Researcher: The target is a Cupin 2 conserved barrel domain-containing protein from Leotiomycetes.

Target sequence: MSDSKPQLPAQEPPYDPSRPFPDLQLLYNNRIPNCPGMSIVAFQVNFLPNASTPPHTHPGAFVSANVVSGYVFNKMNDDPMELFGPGETFTEHPGCRHTISDNASATEPAMIVATMIVDTKVVEMNGIHGLLVIDEKYRQMVQEAQQKSQGPRA

Starting minibinder sequence: GRLSSSQILLILLVNEEIYEEVFKVIKEAEKKGKSEKEIADEAAEKFISFDDDNDEDDKKVVYKEMEIFVKAYFQLQQ

This is the structural model for those sequences.
Amino acid sequence: MSDSKPQLPAQEPPYDPSRPFPDLQLLYNNRIPNCPGMSIVAFQVNFLPNASTPPHTHPGAFVSANVVSGYVFNKMNDDPMELFGPGETFTEHPGCRHTISDNASATEPAMIVATMIVDTKVVEMNGIHGLLVIDEKYRQMVQEAQQKSQGPRA
Amino acid sequence: GRLSSSQILLILLVNEEIYEEVFKVIKEAEKKGKSEKEIADEAAEKFISFDDDNDEDDKKVVYKEMEIFVKAYFQLQQ
Repeated sequence: MSDSKPQLPAQEPPYDPSRPFPDLQLLYNNRIPNCPGMSIVAFQVNFLPNASTPPHTHPGAFVSANVVSGYVFNKMNDDPMELFGPGETFTEHPGCRHTISDNASATEPAMIVATMIVDTKVVEMNGIHGLLVIDEKYRQMVQEAQQKSQGPRA
Repeated sequence: GRLSSSQILLILLVNEEIYEEVFKVIKEAEKKGKSEKEIADEAAEKFISFDDDNDEDDKKVVYKEMEIFVKAYFQLQQ
């Protein structure tokens, strides 16, 4: 029986802006009555084959993630990168720097549900930018890569 | 070029100037009581204004993605 489960690479991959950005779909946003001032917000995150997210933070949010299908790599702060597959979960406490959030497969899609508990005011005032902030260095790297659409091999 | 929904969202996440101006348009139009569709159209026009090369196919994708983006904005406003 062929098993398509990816393996952890010997070295953590650097961010490559040529890899596709995942698709984000808002599932729900609810105020939490027994935790006043906080909201729970959920996204379906669809990783195309080889998709990769630039290093980022979730300002003031506690994140819980569940892998629905496929396999993802996840790295937070200085912790080792980990591989997660279907039915597995991970969490990110507020202030966590999410340095790798990638599809672990170059050939198969992956999907996770990311659930965030966050200050209601932050979400209402800032929208998606209150939930996902790409690191400044990587924002510039992505912009430069987009301007060089032809690449060196072009 | 050919834009995709995820590329438009990525641009909004990485380009602070574009995001701030688009978000400002959305908030001002919301304050004036405009419909969701009107707000999405104004947001799309603002996004397009940052690109001197006005490819008509790319414009269509921007209008469609801004409808999705503005809908998500209002869902996050709850």

All structures and binding effects here are predicted, not measured.

The first design combines L10T, I11S and N15Q. In binder helix 1, L10 rests against target F21 and V142, while I11 grazes target Q146; loop residue N15 grazes target Q143. True or false: these substitutions strengthen predicted binding.

Modeller: False; predicted binding gets much weaker, and no reliable pose emerges. Losing leucine's hydrophobic contact may contribute, but the three effects cannot be separated. The start remains the working design.

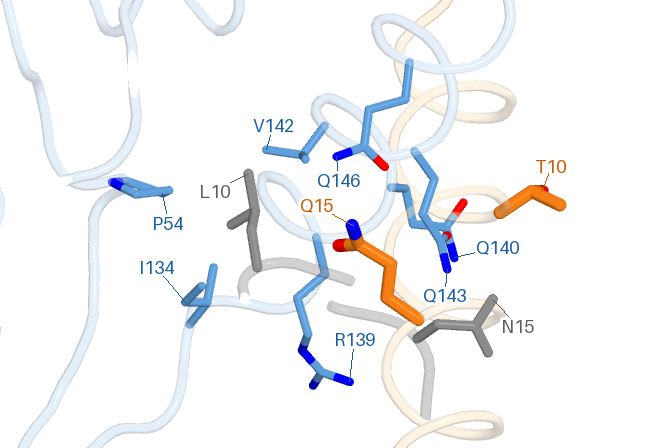
L10T and N15Q laid onto the earlier pose near target I134, V142 and Q143, with old side chains gray, new ones orange and target residues blue. Each close-up shows one of several predicted models, with close polar atoms joined by dashes; the description keeps to bonds found in a majority of the models.

Researcher: Next come L10W, V14Q and Q78T. Binder V14, in helix 1, lies against target R139, V142 and Q143, and its backbone hydrogen-bonds to Q143. The backbone of the binder's terminal Q78 bonds to target R31. Does this set hurt binding?

Modeller: Yes, it hurts predicted binding. The pose shifts: W10 meets target F21, P22, L24, T53 and L132, Q14 hydrogen-bonds to the target's L132 backbone, and T78 has no lasting contact. Binder L9 and L13 both lose target F21, so the new contacts may come at the expense of better ones.

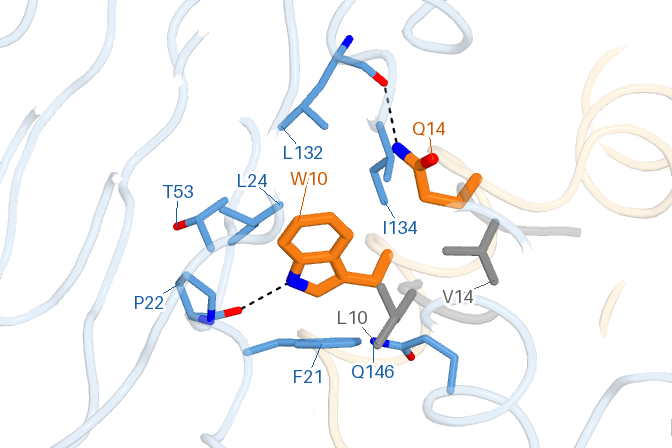
L10W and V14Q with target F21, P22, L24, T53, L132 and I134.

Researcher: V14E alone replaces the valine beside target R139, V142 and Q143. Ranked against the working design, which binds more strongly?

Modeller: The working design is predicted to, by far. The variant cannot be placed with confidence. Although target R139 offers a positive charge, this spot probably suits a small nonpolar group better than a carboxylate that must shed water.

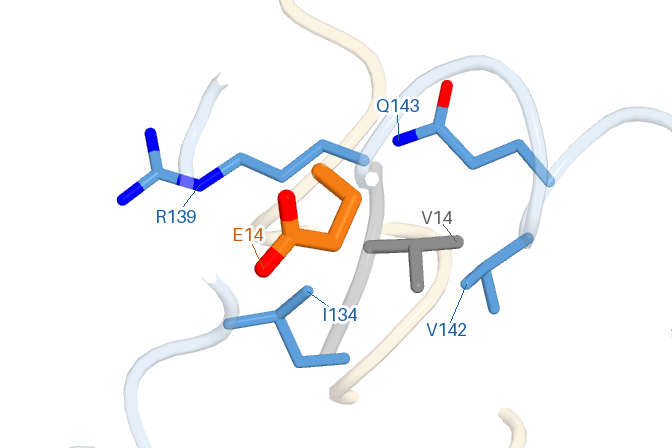
V14E with target I134, R139, V142 and Q143.

Researcher: In binder helix 1, Q7 brushes target Q146, L9 contacts target F21 and L24, and L13 nestles among target F21, I128, L132 and I134. Is binding impaired by Q7H, L9I and L13A?

Modeller: Yes, severely in the prediction, which gives no dependable pose. Alanine would leave much of that hydrophobic patch uncovered, though the other substitutions may share the blame.

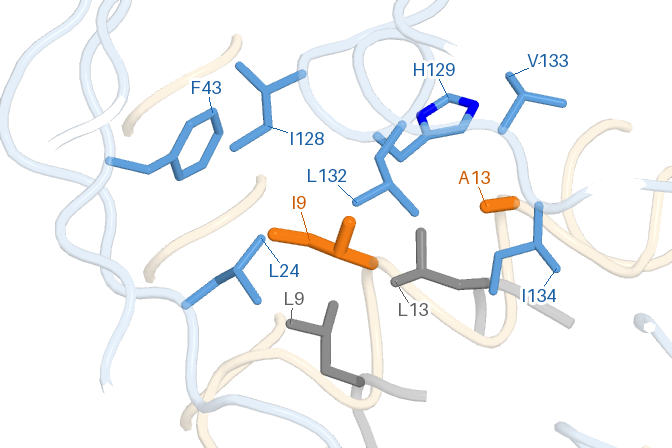
L13A and L9I with target L24, I128, H129, L132 and I134.

Researcher: L9E, L12G and L13F change those same two leucines plus binder L12, whose backbone hydrogen-bonds to target H129. True or false: they strengthen binding.

Modeller: False; computed binding is far weaker, and the pose is uncertain. A charge beside nonpolar residues, a helix-loosening glycine and a bulkier ring could each be responsible.

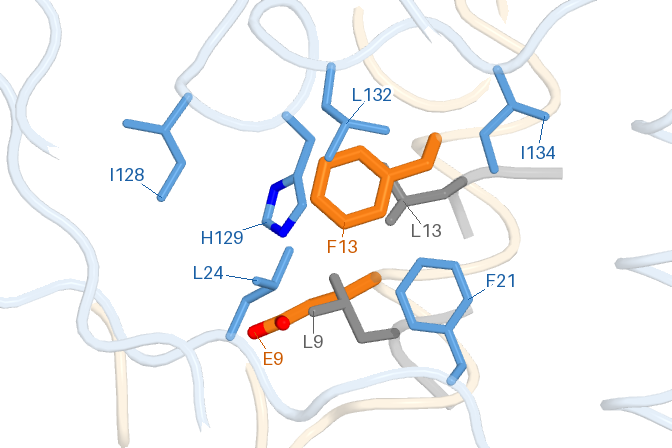
L13F and L9E with target F21, L24, I128 and L132.

Researcher: Binder Q77, at the end of helix 4, leans on target E124. Does Q77K hurt binding?

Modeller: No, it is predicted to help, and Q77K joins the working design. The lysine only grazes E124, while binder L13 loses target I128 and binder L76 loses target L131. Attraction between opposite charges is plausible, but no salt bridge appears.

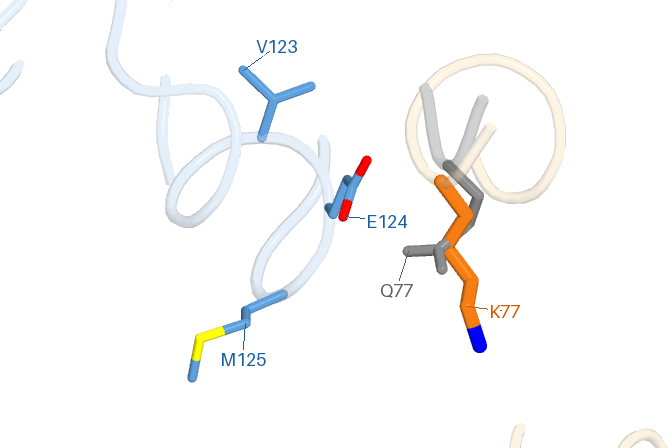
Q77K with target V123, E124 and M125.

Researcher: V14W puts tryptophan where valine meets target R139, V142 and Q143. How does it rank against the new working design?

Modeller: The working design is expected to bind much more strongly. The variant finds no convincing pose, perhaps because the ring is too large to fit against that target helix.

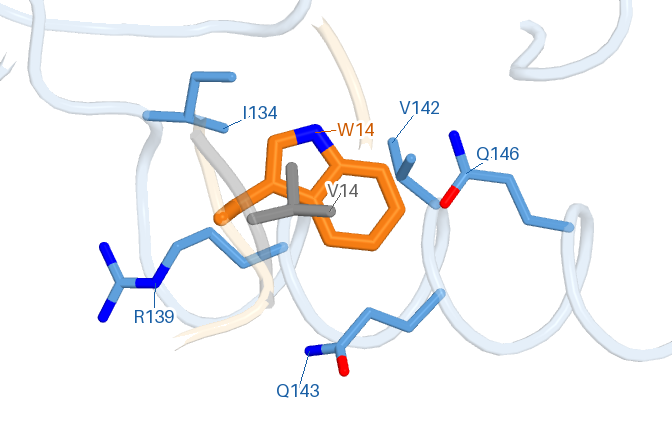
V14W laid onto the earlier pose beside target I134, R139, V142 and Q143.

Researcher: Now V14K comes with D51H and L76Y. Binder loop residue D51 skims target Q150. L76, in helix 4, sits among target L26, N29, V123 and G127, with a backbone hydrogen bond to N29. Is binding impaired?

Modeller: Yes, modelled binding is greatly impaired, with no trustworthy pose. Lysine may be repelled by target R139, and tyrosine may crowd the leucine's site, but neither effect is isolated.

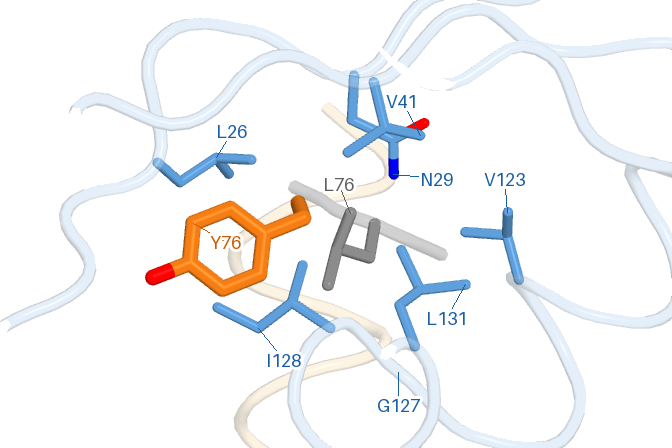
L76Y with target L26, N29, V123 and G127.

Researcher: V14S, D57E and K77Q change the same valine, a helix 4 aspartate with no stable target contact, and the lysine near target E124. True or false: they strengthen binding.

Modeller: False; predicted binding falls sharply. S14 still touches target R139 and V142, E57 stays unengaged, and Q77 grazes E124. The pose shifts, and binder Q75 loses target L26. Both the smaller, polar serine and the loss of lysine could matter.

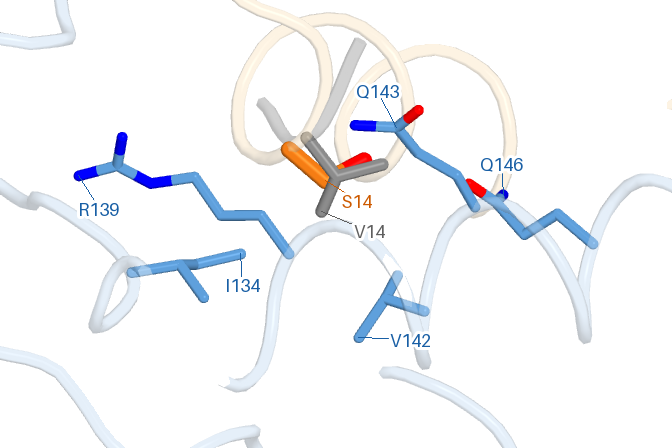
V14S with target I134, R139, V142 and Q143.

Researcher: In the working design, binder L13 contacts target F21, H129, L132 and I134. Does L13W hurt binding?

Modeller: Yes, it badly hurts predicted binding. Tryptophan keeps those partners, adds target L24 and I128, and hydrogen-bonds to the L132 backbone. The contacts do not explain the loss; a strained fit is one possibility.

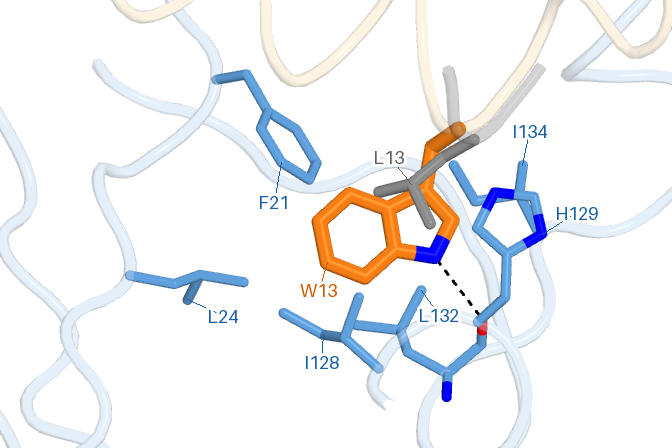
L13W with target F21, L24, I128, H129, L132 and I134.

Researcher: L10E replaces the leucine touching target F21 and V142. Which binds more strongly, this variant or the working design?

Modeller: The working design, by a wide predicted margin. No reliable pose remains, probably because burying a charge between those hydrophobic side chains is costly.

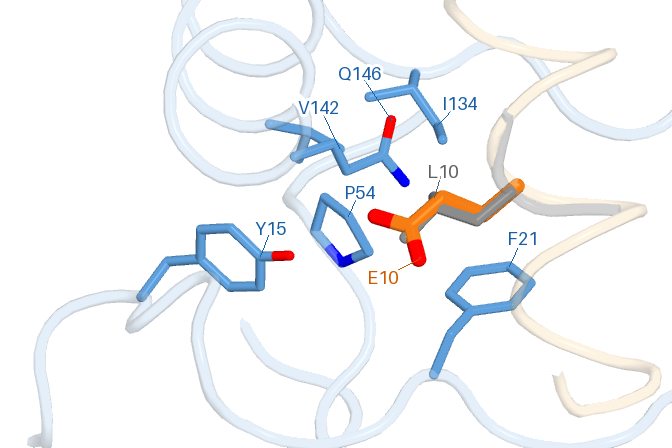
L10E laid onto the earlier pose near target F21, I134 and V142.

Researcher: Binder F23, in helix 2, only just reaches target M125. Is binding impaired by F23I?

Modeller: No, predicted binding is preserved. Isoleucine makes no persistent target contact, suggesting the ring adds little to the interface. The working design keeps F23.

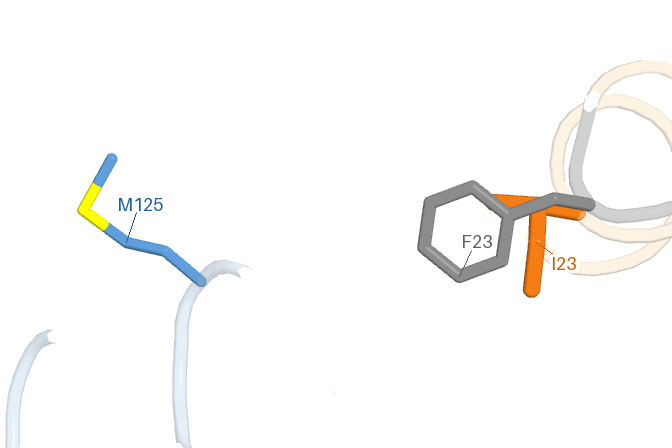
F23I with target M125.

Researcher: V14T puts threonine in place of the valine against target R139, V142 and Q143. True or false: it strengthens binding.

Modeller: False; predicted binding gets weaker. Threonine keeps those contacts and also touches target I134. It has nearly valine's shape, with a hydroxyl replacing a methyl, so polarity is the likely cost.

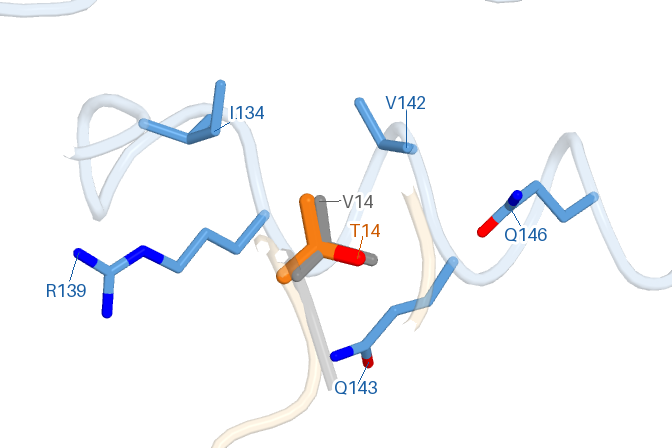
V14T with target I134, R139, V142 and Q143.

Researcher: Binder A72, in helix 4, lightly touches target L26. Does A72D hurt binding?

Modeller: No, it helps predicted binding, and A72D is carried forward. Aspartate sits more fully against L26, binder Q7 gains a hydrogen bond to target Q146, and binder L13 loses target I134. Closer packing may help, but aspartate is an unusual partner for leucine, so the reason is unclear.

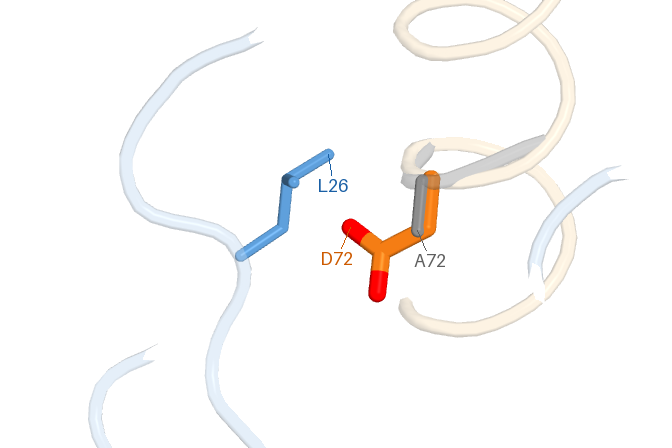
A72D with target L26.

Researcher: K77Q alone returns glutamine to where lysine grazes target E124. How does it rank against the working design?

Modeller: The working design is predicted to bind far more strongly. Glutamine also grazes E124, and binder N15 loses a hydrogen bond to target Q143. With so little local change, the result suggests that lysine's charge matters even without close contact.

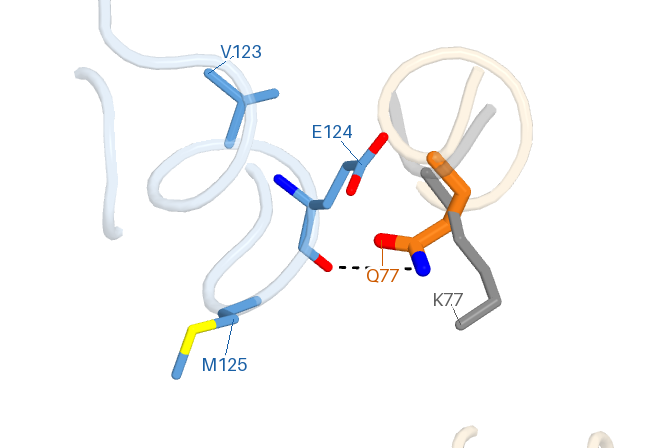
K77Q with target V123, E124 and M125.

Researcher: Binder N54, in a loop, and I68, in helix 4, have no lasting target contact. Q75, also in helix 4, rests on target L26, and its backbone hydrogen-bonds to target N29. Is binding impaired by N54Y, I68R and Q75M?

Modeller: Not at all; computed binding is enhanced, and all three enter the working design. R68 forms a salt bridge with target D23, M75 keeps glutamine's contacts, and Y54 stays unengaged. Binder L13 regains target I134, though binder Q7 and N15 lose their hydrogen bonds to the target. The new charge pair and a more hydrophobic partner for L26 could both help, but neither is tested alone.

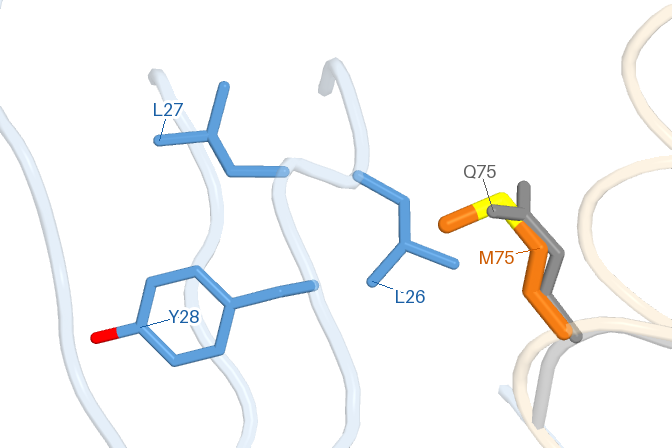
Q75M with target L26, L27 and Y28.

Researcher: R2K, L9Q and K77Q change a binder loop residue with no stable target contact, the leucine against target F21 and L24, and the lysine near target E124. True or false: they strengthen binding.

Modeller: False; predicted binding is essentially unchanged, and the working design stands. Q9 loses target F21 but still touches L24 and hydrogen-bonds to its backbone. Q77 now bonds to the backbone of target E124. These bonds may offset the loss of lysine, though the effects cannot be separated.

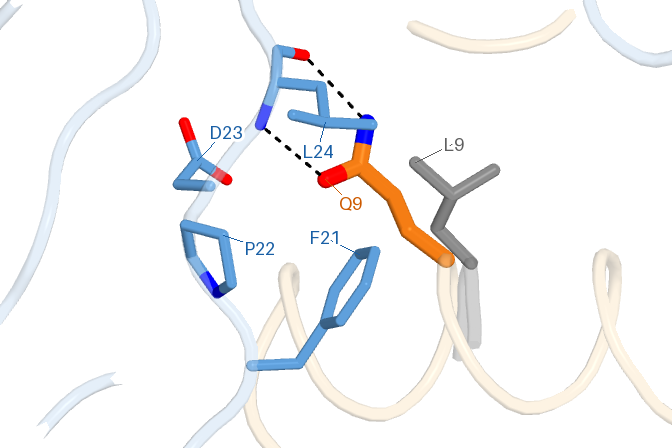
L9Q with target F21, P22, D23 and L24.

Researcher: Binder L76 now sits among target L26, N29, V123, G127 and I128, with its backbone bonded to N29. Does L76N hurt binding?

Modeller: Yes, predicted binding suffers greatly. Asparagine touches only target N29, and the backbones of binder residues 75 and 76 both lose their bonds to it. A polar amide probably cannot anchor the helix in this largely hydrophobic site.

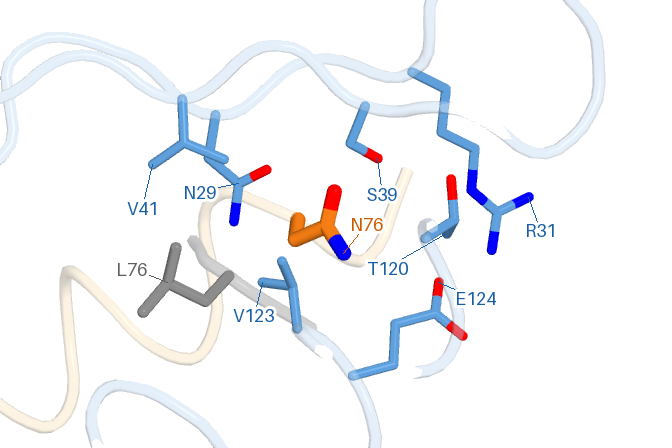
L76N with target N29, R31, V41 and V123.

Researcher: Which design ranks highest overall?

Modeller: The one carrying N54Y, I68R, A72D, Q75M and Q77K. It is predicted to bind far better than the start, and its interface is modelled with confidence.

Its sequence: GRLSSSQILLILLVNEEIYEEVFKVIKEAEKKGKSEKEIADEAAEKFISFDDDYDEDDKKVVYKEMERFVKDYFMLKQ

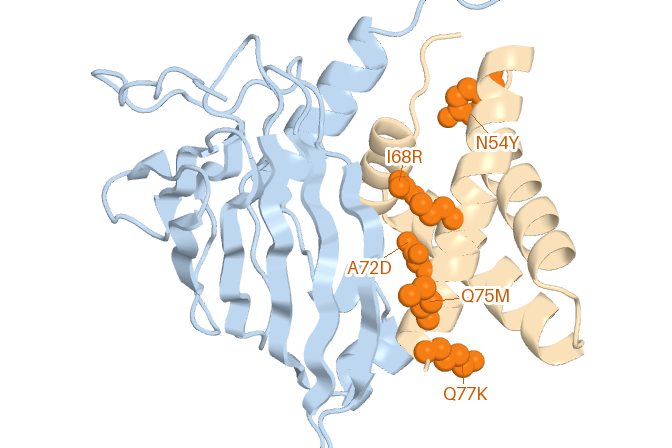
The final complex, with the target pale blue, the binder pale orange and the side chains that differ from the start as orange spheres.

Researcher: What does this target want from a binder?

Modeller: The predictions favor two hydrophobic anchors. In binder helix 1, leucines at 10 and 13 cover target F21, L132, I134 and V142, while a small nonpolar valine at 14 fits against target R139, V142 and Q143. Position 9 accepts glutamine in at least one combination. In binder helix 4, leucine at 76 fills the site around target L26, V123 and I128.

Around that second anchor, they favor lysine at 77 near target E124 and aspartate at 72 beside target L26. Arginine at 68, paired with target D23, and methionine at 75 are favored as part of a set with tyrosine at 54. They argue against a negative charge at 10, tryptophan at 13, polar or bulky side chains at 14, and asparagine at 76.